Target, a MerR family transcriptional regulator from Sinobaca (possibly one domain of it): MLQIKEAAEAAGISVRTLHHYDDIGLLVPSIRTESGYRLYNDDEMDRLQQILLLRDAGVPLATIKTMPALTTEEQVSMLAGHKERLRARQQQIEEMIRTIDRTIRHHKGEKTMNNPDKFKGFDFSTNPYEKEAQKRWGREKVNAVNRNVNQWSENEQERFNDIYRSLAEVRREDPGSDEVQQRIGHWYDLLQTIGEYPPEVFISLGRMYTEDERFTKNIDQFGDGLAVFMQEAMRIYGNARLSS

Starting binder, a 65-residue minibinder: QKKFSKNFLFSIAMVILAPILEDVPDDDEREKAYEKLDKFLDFFDKFDDLDIDELKELIFYVLSR

The predicted pose of the binder on its target:
Amino acid sequence: MLQIKEAAEAAGISVRTLHHYDDIGLLVPSIRTESGYRLYNDDEMDRLQQILLLRDAGVPLATIKTMPALTTEEQVSMLAGHKERLRARQQQIEEMIRTIDRTIRHHKGEKTMNNPDKFKGFDFSTNPYEKEAQKRWGREKVNAVNRNVNQWSENEQERFNDIYRSLAEVRREDPGSDEVQQRIGHWYDLLQTIGEYPPEVFISLGRMYTEDERFTKNIDQFGDGLAVFMQEAMRIYGNARLSS
Amino acid sequence: QKKFSKNFLFSIAMVILAPILEDVPDDDEREKAYEKLDKFLDFFDKFDDLDIDELKELIFYVLSR
Repeated sequence: MLQIKEAAEAAGISVRTLHHYDDIGLLVPSIRTESGYRLYNDDEMDRLQQILLLRDAGVPLATIKTMPALTTEEQVSMLAGHKERLRARQQQIEEMIRTIDRTIRHHKGEKTMNNPDKFKGFDFSTNPYEKEAQKRWGREKVNAVNRNVNQWSENEQERFNDIYRSLAEVRREDPGSDEVQQRIGHWYDLLQTIGEYPPEVFISLGRMYTEDERFTKNIDQFGDGLAVFMQEAMRIYGNARLSS
Repeated sequence: QKKFSKNFLFSIAMVILAPILEDVPDDDEREKAYEKLDKFLDFFDKFDDLDIDELKELIFYVLSR
């Protein structure tokens, strides 16, 4: 019998995830301690492992939740179809890994790759993962990625850098000041030219700057503390537009 | 072929992914998407000379998982 922290650690997931599974009826532990803490037995841990395998393989949580009520034939049919999707994905991943491996060897300078070898697995007319992404996220989001990638240029790179440098100059000022908010407005306006960035997305992008140290380091190349400053300035800017 | 710094490619990957990840209606699916984002960052960090089309392939790889 495992308490929720032990179960989460054993499964490599958060306690929040197990609370969510209990809340939606996906995995409901049968026993509680006298103090009210959840206890997970071996059968529940086996079910959790099955849930995570199917979730990681892209099976919807609602489908996973209904599986115990399916006939054996229905479960076998669903799992067989999913197995074939996994095999197709495996082949695509293997091709992408080989292309990345050729790129790594190219960086090490041992051989000059010709263009066909460099781009094997990255067919610009047919991306091997594009159709899977379209099924999961919809045609509109996939089309937005393709439009975005097609408009990048050295000019856009310079505009991004100019924005970061401009904000770094004022990063020790009040993030809510008129000057800072005007400069954040230039960032917001730039993003409107390259994608759909309503105020709530702009706020979310700002939070991402500080949620991962790798993103923070990328931004802070323009000035120490820039990522934290931009997060706060973007939050203020975006919230003002939500209030409109 | 367009040449971009790794810093810029990192920035545009996050700019592309943020609106997609914010539009995830289910909290659990959003948590999964953030876990996939962490794996993207691990992969991206290992490469010094990706081009924009290789970046697109990595983005679709993350989105397809």

The site was largely helical. Binder helix 1 lay along a hydrophobic surface that included target Trp152, Phe160, Tyr197, Leu205, Met208 and Phe215. Helix 2 faced charged target residues, among them Arg136 and Arg214, and helix 3 met the target between Tyr129 and Val149. Below, residues numbered above 65 are the target's, and the rest are the binder's unless stated otherwise.

All structures and effects were computed rather than determined by experiment. Each variant was made from, and compared with, the best design so far, called the incumbent.

The model suggested that E31H left affinity where it was. Glu31, in helix 2, had only grazed target Thr17, and His31 found no steady partner, so there was apparently little to lose. A new salt bridge from Asp38 to Arg214 brought no net benefit, and the starting design remained the incumbent.

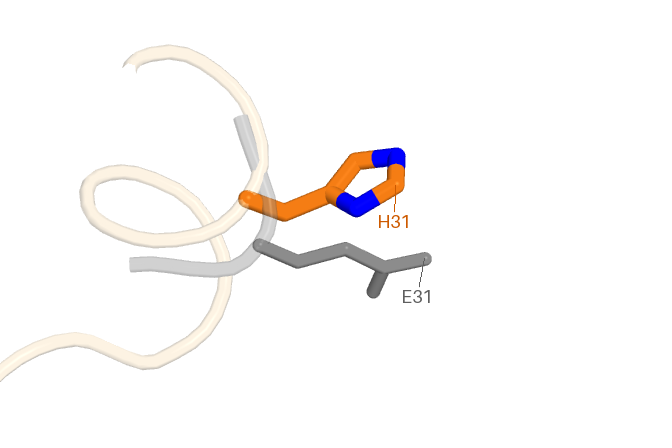
E31H, with the old binder laid onto the new pose and no target residue near enough to draw; in the close-ups, old side chains are gray, new ones orange and target residues blue. Dashes in these pictures mark polar contacts in a single prediction; the description keeps to bonds found in a majority of the models.

For Q1L+E29I, computed binding was essentially unaltered. Neither residue at the N-terminus held a contact. In helix 2, the salt bridge from Glu29 to Arg136 gave way to packing of Ile29 against Arg136 and Trp137. Nonpolar contact may have compensated for the lost charge pair. The changes were not kept.

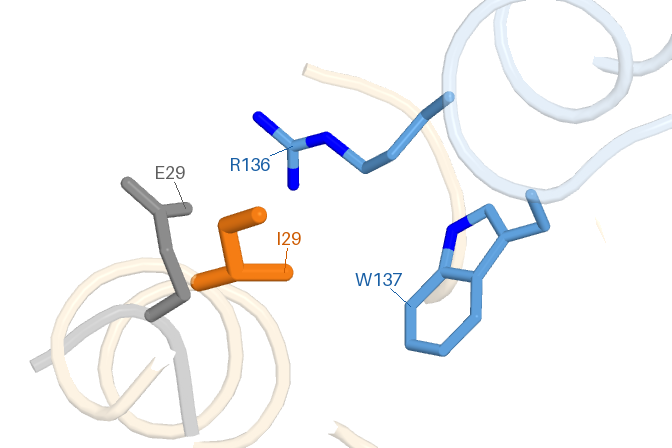
E29I with target Arg136 and Trp137, the old binder laid onto the new pose.

When introduced into helix 1, N7Q+M14P improved predicted binding. Asn7 had hydrogen-bonded to Asn218 and Gln221; the longer Gln7 reached Asn161 and kept the backbone bond to Asn218. Met14 had packed against Met208 and Phe215, and Pro14 added Leu205 and Tyr209, while neighboring Val15 also reached Leu205. Proline usually disfavors a helix, but its compact ring may have let this one seat more closely. Neither change was tested alone, and the pair became the incumbent.

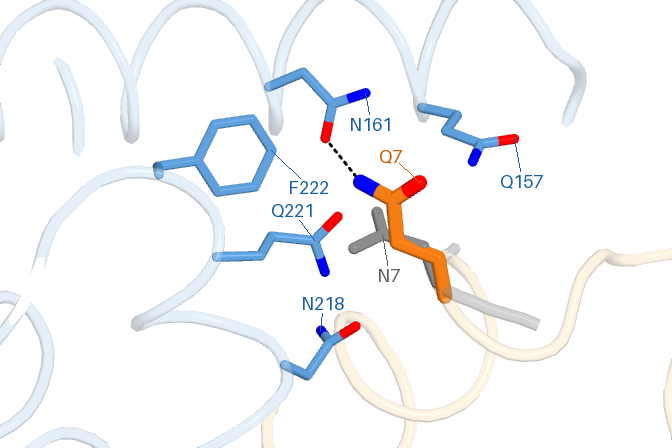
N7Q with target Gln157, Asn161, Asn218, Gln221 and Phe222.

Modelled binding after K56L+F60I remained comparable. In helix 3, Lys56 had packed on Asn146 and Val149 and hydrogen-bonded to Asn150, whereas Leu56 packed on Val142 and Asn146. Phe60 had spanned Tyr129, Glu130, Ala133, Val142, Val145 and Asn146, but Ile60 retained only Val142. The contacts did not explain why so much loss was tolerated. The incumbent stood.

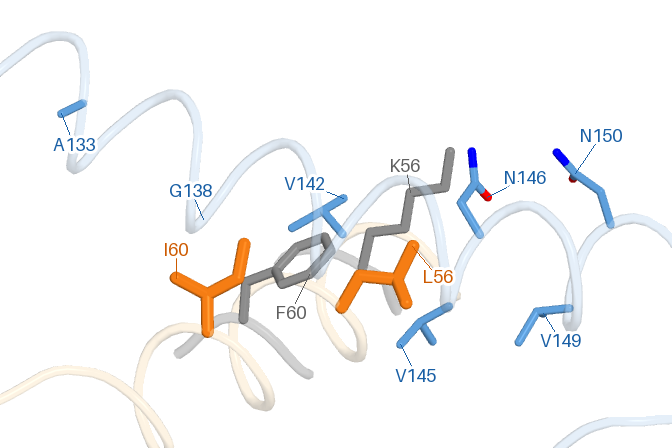
K56L+F60I with target Ala133, Val142, Val145, Asn146, Val149 and Asn150.

With P14F+L41E, predicted binding went down and the pose shifted. Phe14 kept Met208 and Phe215 and touched Asp212, but lost Leu205 and Tyr209. In helix 2, Leu41 had packed on Arg214 and Phe215 and made a backbone hydrogen bond to Arg214; Glu41 made no steady contact. A bulky ring in a snug position, a charge replacing nonpolar packing, or both could have been responsible. The variant was discarded.

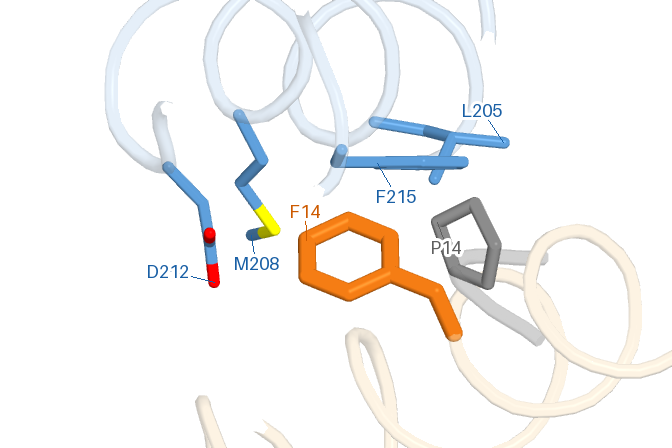
P14F with target Leu205, Met208, Asp212 and Phe215, the old binder laid onto the new pose.

The model indicated that D42E left affinity about the same. Asp42, in helix 2, had formed a salt bridge with Arg214, which the longer Glu42 only brushed. That bridge therefore seemed to contribute little, and the incumbent was retained.

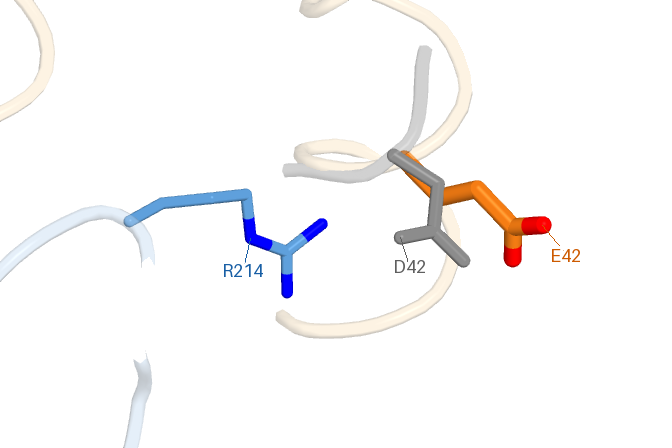
D42E with target Arg214.

Weaker binding was computed for L41E+L63P. This time Glu41 formed a salt bridge with Arg214, but the leucine's packing was again lost, as was the Asp42 bridge. Near the end of helix 3, Leu63 had made backbone hydrogen bonds to Arg136 and Trp137, and Pro63 held neither, perhaps because it distorted the last turn. Both variants carrying Glu41 fared worse, which pointed to a preference for leucine, although neither isolated the change. This pair was also dropped.

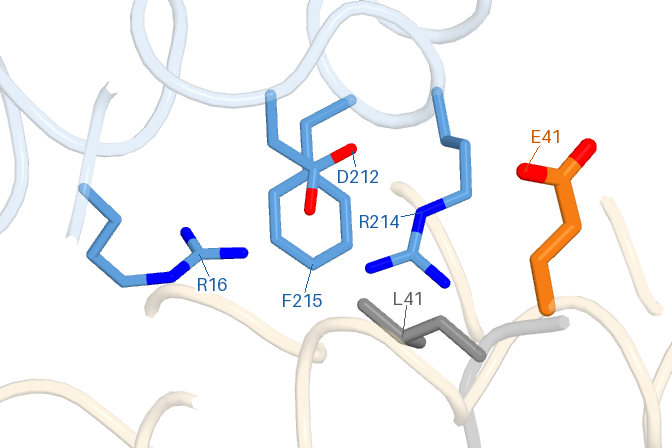
L41E with target Arg16, Asp212, Arg214 and Phe215.

Introducing P19E+R30I severely impaired predicted binding. Pro19, in helix 1, had packed against Tyr197 and Val201; Glu19 lost both and made only a backbone hydrogen bond to Lys141. In helix 2, Ile30 packed on target His20 just as Arg30 had. Position 19 was thus the likelier cause, since a carboxylate is a poor match for a nonpolar patch, though Gln7 also lost its bonds to Asn161 and Asn218. The incumbent was unchanged.

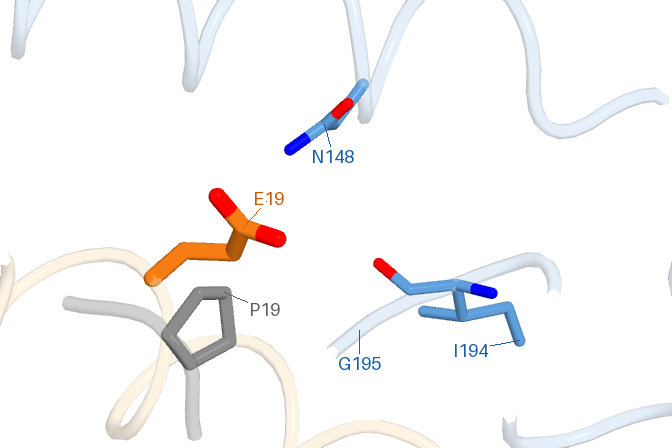
P19E with target Asn148, Ile194 and Gly195, the old binder laid onto the new pose.

Predicted binding after D27P+L63F stayed comparable. At the start of helix 2, where proline is readily accommodated, Pro27 kept the backbone bond to target His20 and the packing on target Ile24, losing only the packing on His20. Phe63 replaced the backbone bonds of Leu63 with packing on Trp137, plausibly an even exchange. Neither change was carried forward.

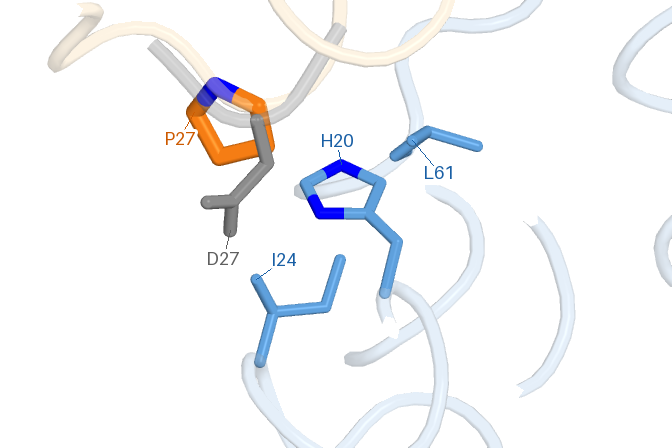
D27P with target His20, Ile24 and Leu61.

Making Q7L+F8W in helix 1 lowered modelled binding. Leu7 packed on Asn218 and Gln221 but lacked the hydrogen bonds of Gln7. Trp8 kept the contacts of Phe8 with Trp152 and Gln157 and traded Glu156 for Phe160. Further along, Ser11 lost its bond to Asn218 and Pro14 its contact with Leu205. The leucine may have suited its amide neighbors poorly, or the larger ring may have nudged the helix. Both were rejected.

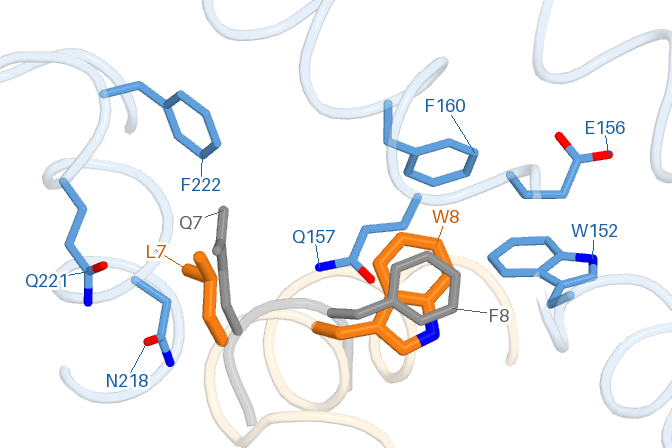
Q7L+F8W with target Trp152, Glu156, Gln157, Phe160, Asn218, Gln221 and Phe222.

According to the model, S11I+D28N left affinity lower than before. Ser11, in helix 1, had hydrogen-bonded to Asn218, whereas Ile11 packed among Phe160, Tyr164 and Phe222. Asp28, in helix 2, had packed on target Pro60 and Leu61 and bonded to the latter's backbone; Asn28 held no steady contact. The pose shifted, separating Pro14 from Tyr209 and Val15 from Phe160. Added bulk at position 11 may have displaced the helix, but the lost Asp28 contacts could equally have mattered. The incumbent stood.

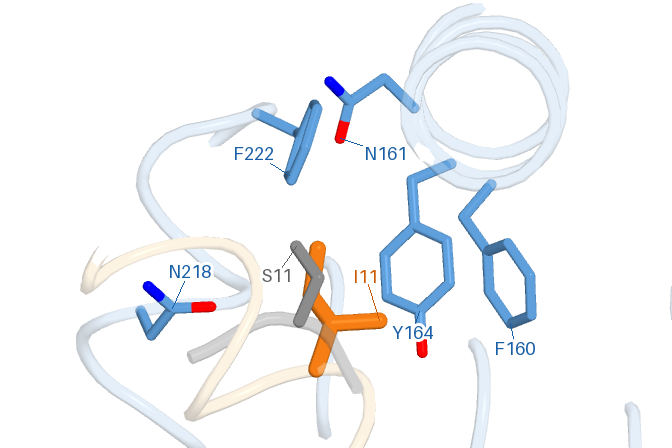
S11I with target Phe160, Asn161, Tyr164, Asn218 and Phe222, the old binder laid onto the new pose.

The computation for L55Y gave essentially unaltered binding. Leu55, in helix 3, had packed on Val149 and Trp152, and Tyr55 touched only Trp152. The position evidently had room for a ring but gained nothing from it, and leucine was retained.

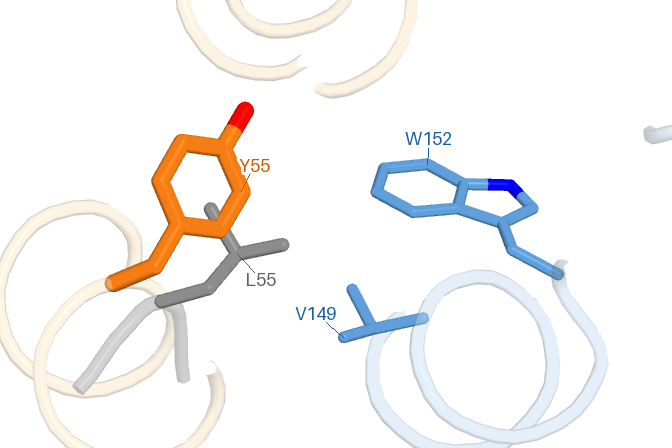
L55Y with target Val149 and Trp152.

When introduced together, D38T+F60N impaired predicted binding. Asp38, in helix 2, had hydrogen-bonded to target Ser14 and formed a salt bridge with target Arg16, while lying close to the like charge of Asp212. Thr38 removed that repulsion but also the favorable contacts, and merely grazed Arg214. Asn60 kept Tyr129 and Glu130 but lost Ala133, Val142, Val145 and Asn146. Since isoleucine had been tolerated at position 60, polarity there or the loss of Asp38 seemed a likelier cause than reduced size. The variant was set aside.

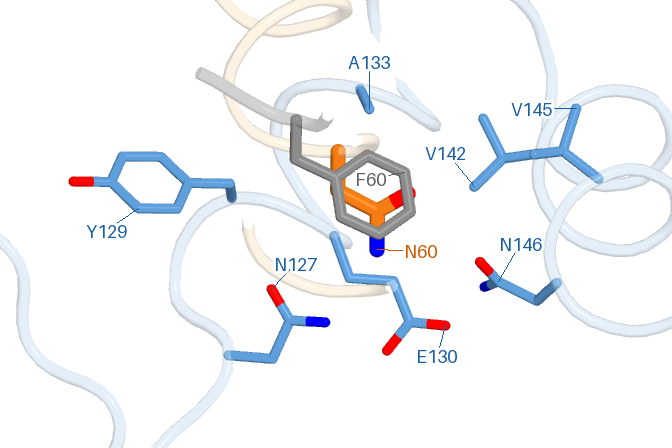
F60N with target Tyr129, Glu130, Ala133, Val142, Val145 and Asn146.

Computed binding after E57A remained comparable. Glu57, in helix 3, had packed on Tyr129; Ala57 instead touched Phe124, as did Glu54. The long acidic side chain appeared dispensable, but the change offered no advantage and was not adopted.

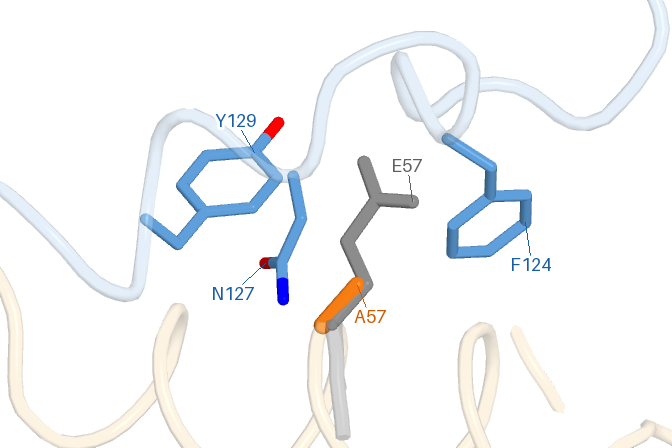
E57A with target Phe124, Asn127 and Tyr129.

With F47N, predicted binding went up. Position 47 lay in the loop between helices 2 and 3, and neither residue steadily touched the target. Elsewhere, Phe43 gained packing on Phe122 and Phe124, and Glu54 on Phe124, while hydrogen bonds from Lys2, Gln7 and Asp38 were lost. The effect was presumably indirect: asparagine suits turns and may have let the flanking helices settle against the target's aromatic loop. This variant became the incumbent.

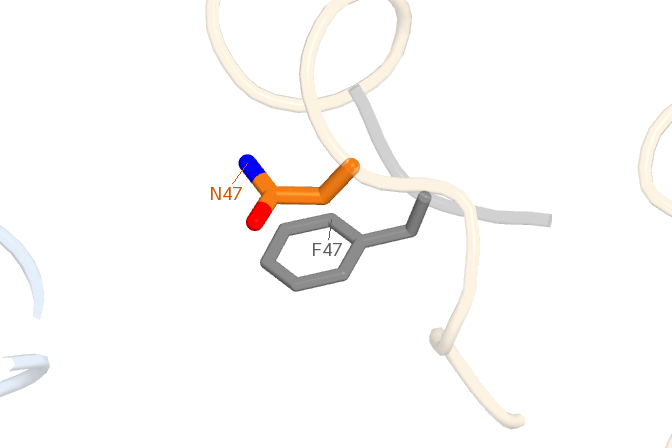
F47N, with no target residue near enough to draw.

The model suggested that P19Q reduced affinity. Gln19 kept Tyr197 and hydrogen-bonded to the backbone of Glu196, but lost Val201, and Glu22 no longer packed on Ser204. This single change supported the inference from Glu19 that the patch suited a compact nonpolar residue better than a long polar one. Proline was kept.

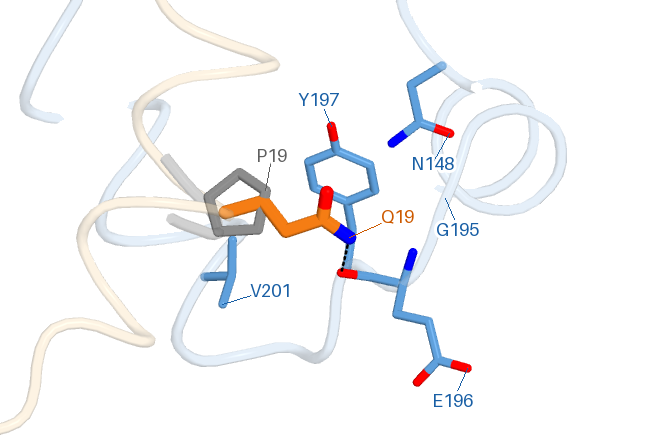
P19Q with target Asn148, Gly195, Glu196, Tyr197 and Val201.

Little change in binding was computed for F60Y. Tyr60 preserved the packing of Phe60 on Tyr129, Glu130, Ala133, Val142 and Val145 and added a hydrogen bond to Asn146. That bond may only have repaid the cost of taking the hydroxyl out of water. The incumbent was retained.

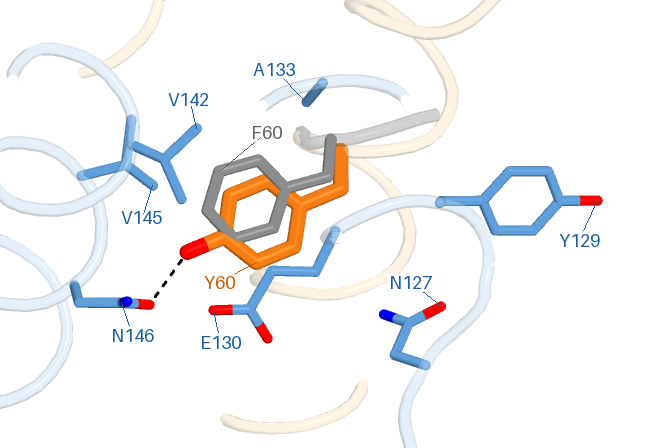
F60Y with target Tyr129, Glu130, Ala133, Val142, Val145 and Asn146.

The best design overall carried N7Q+M14P+F47N. Its predicted binding was far better than that of the starting design, and its interface was modelled with confidence.

Final binder: QKKFSKQFLFSIAPVILAPILEDVPDDDEREKAYEKLDKFLDFFDKNDDLDIDELKELIFYVLSR

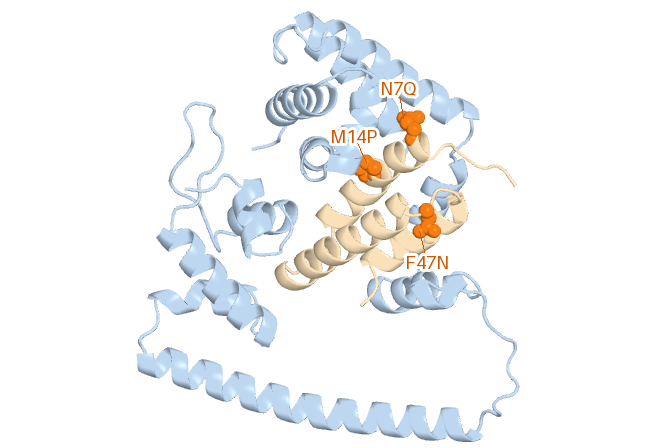
The final complex, with the target in pale blue, the binder in pale orange and the side chains that differ from the start as orange spheres.

Taken together, the predictions favored a closely seated helix 1, with Pro14 against Leu205, Met208, Tyr209 and Phe215, and Pro19 against Tyr197 and Val201. Phe8 packed at Trp152 and Phe160, and Val15, which was never varied, lay at the center of the hydrophobic surface. Polar Gln7 and Ser11 served near Asn218. In helix 2, the favored designs kept nonpolar Leu41 at Arg214 and Phe215, Asp28 at target Leu61 and Asp38 at target Arg16. Position 60 accepted phenylalanine, tyrosine or, alongside Leu56, isoleucine, and the loop favored asparagine over phenylalanine at position 47.

The predictions argued most directly against long polar or acidic residues at position 19. On the weaker evidence of paired changes, they also disfavored added bulk at positions 8, 11 and 14, leucine at 7, glutamate at 41, asparagine at 28 or 60, threonine at 38 and proline at 63. An extra salt bridge or hydrogen bond did not in itself ensure a predicted gain, and the favored designs preserved the nonpolar fit of helix 1.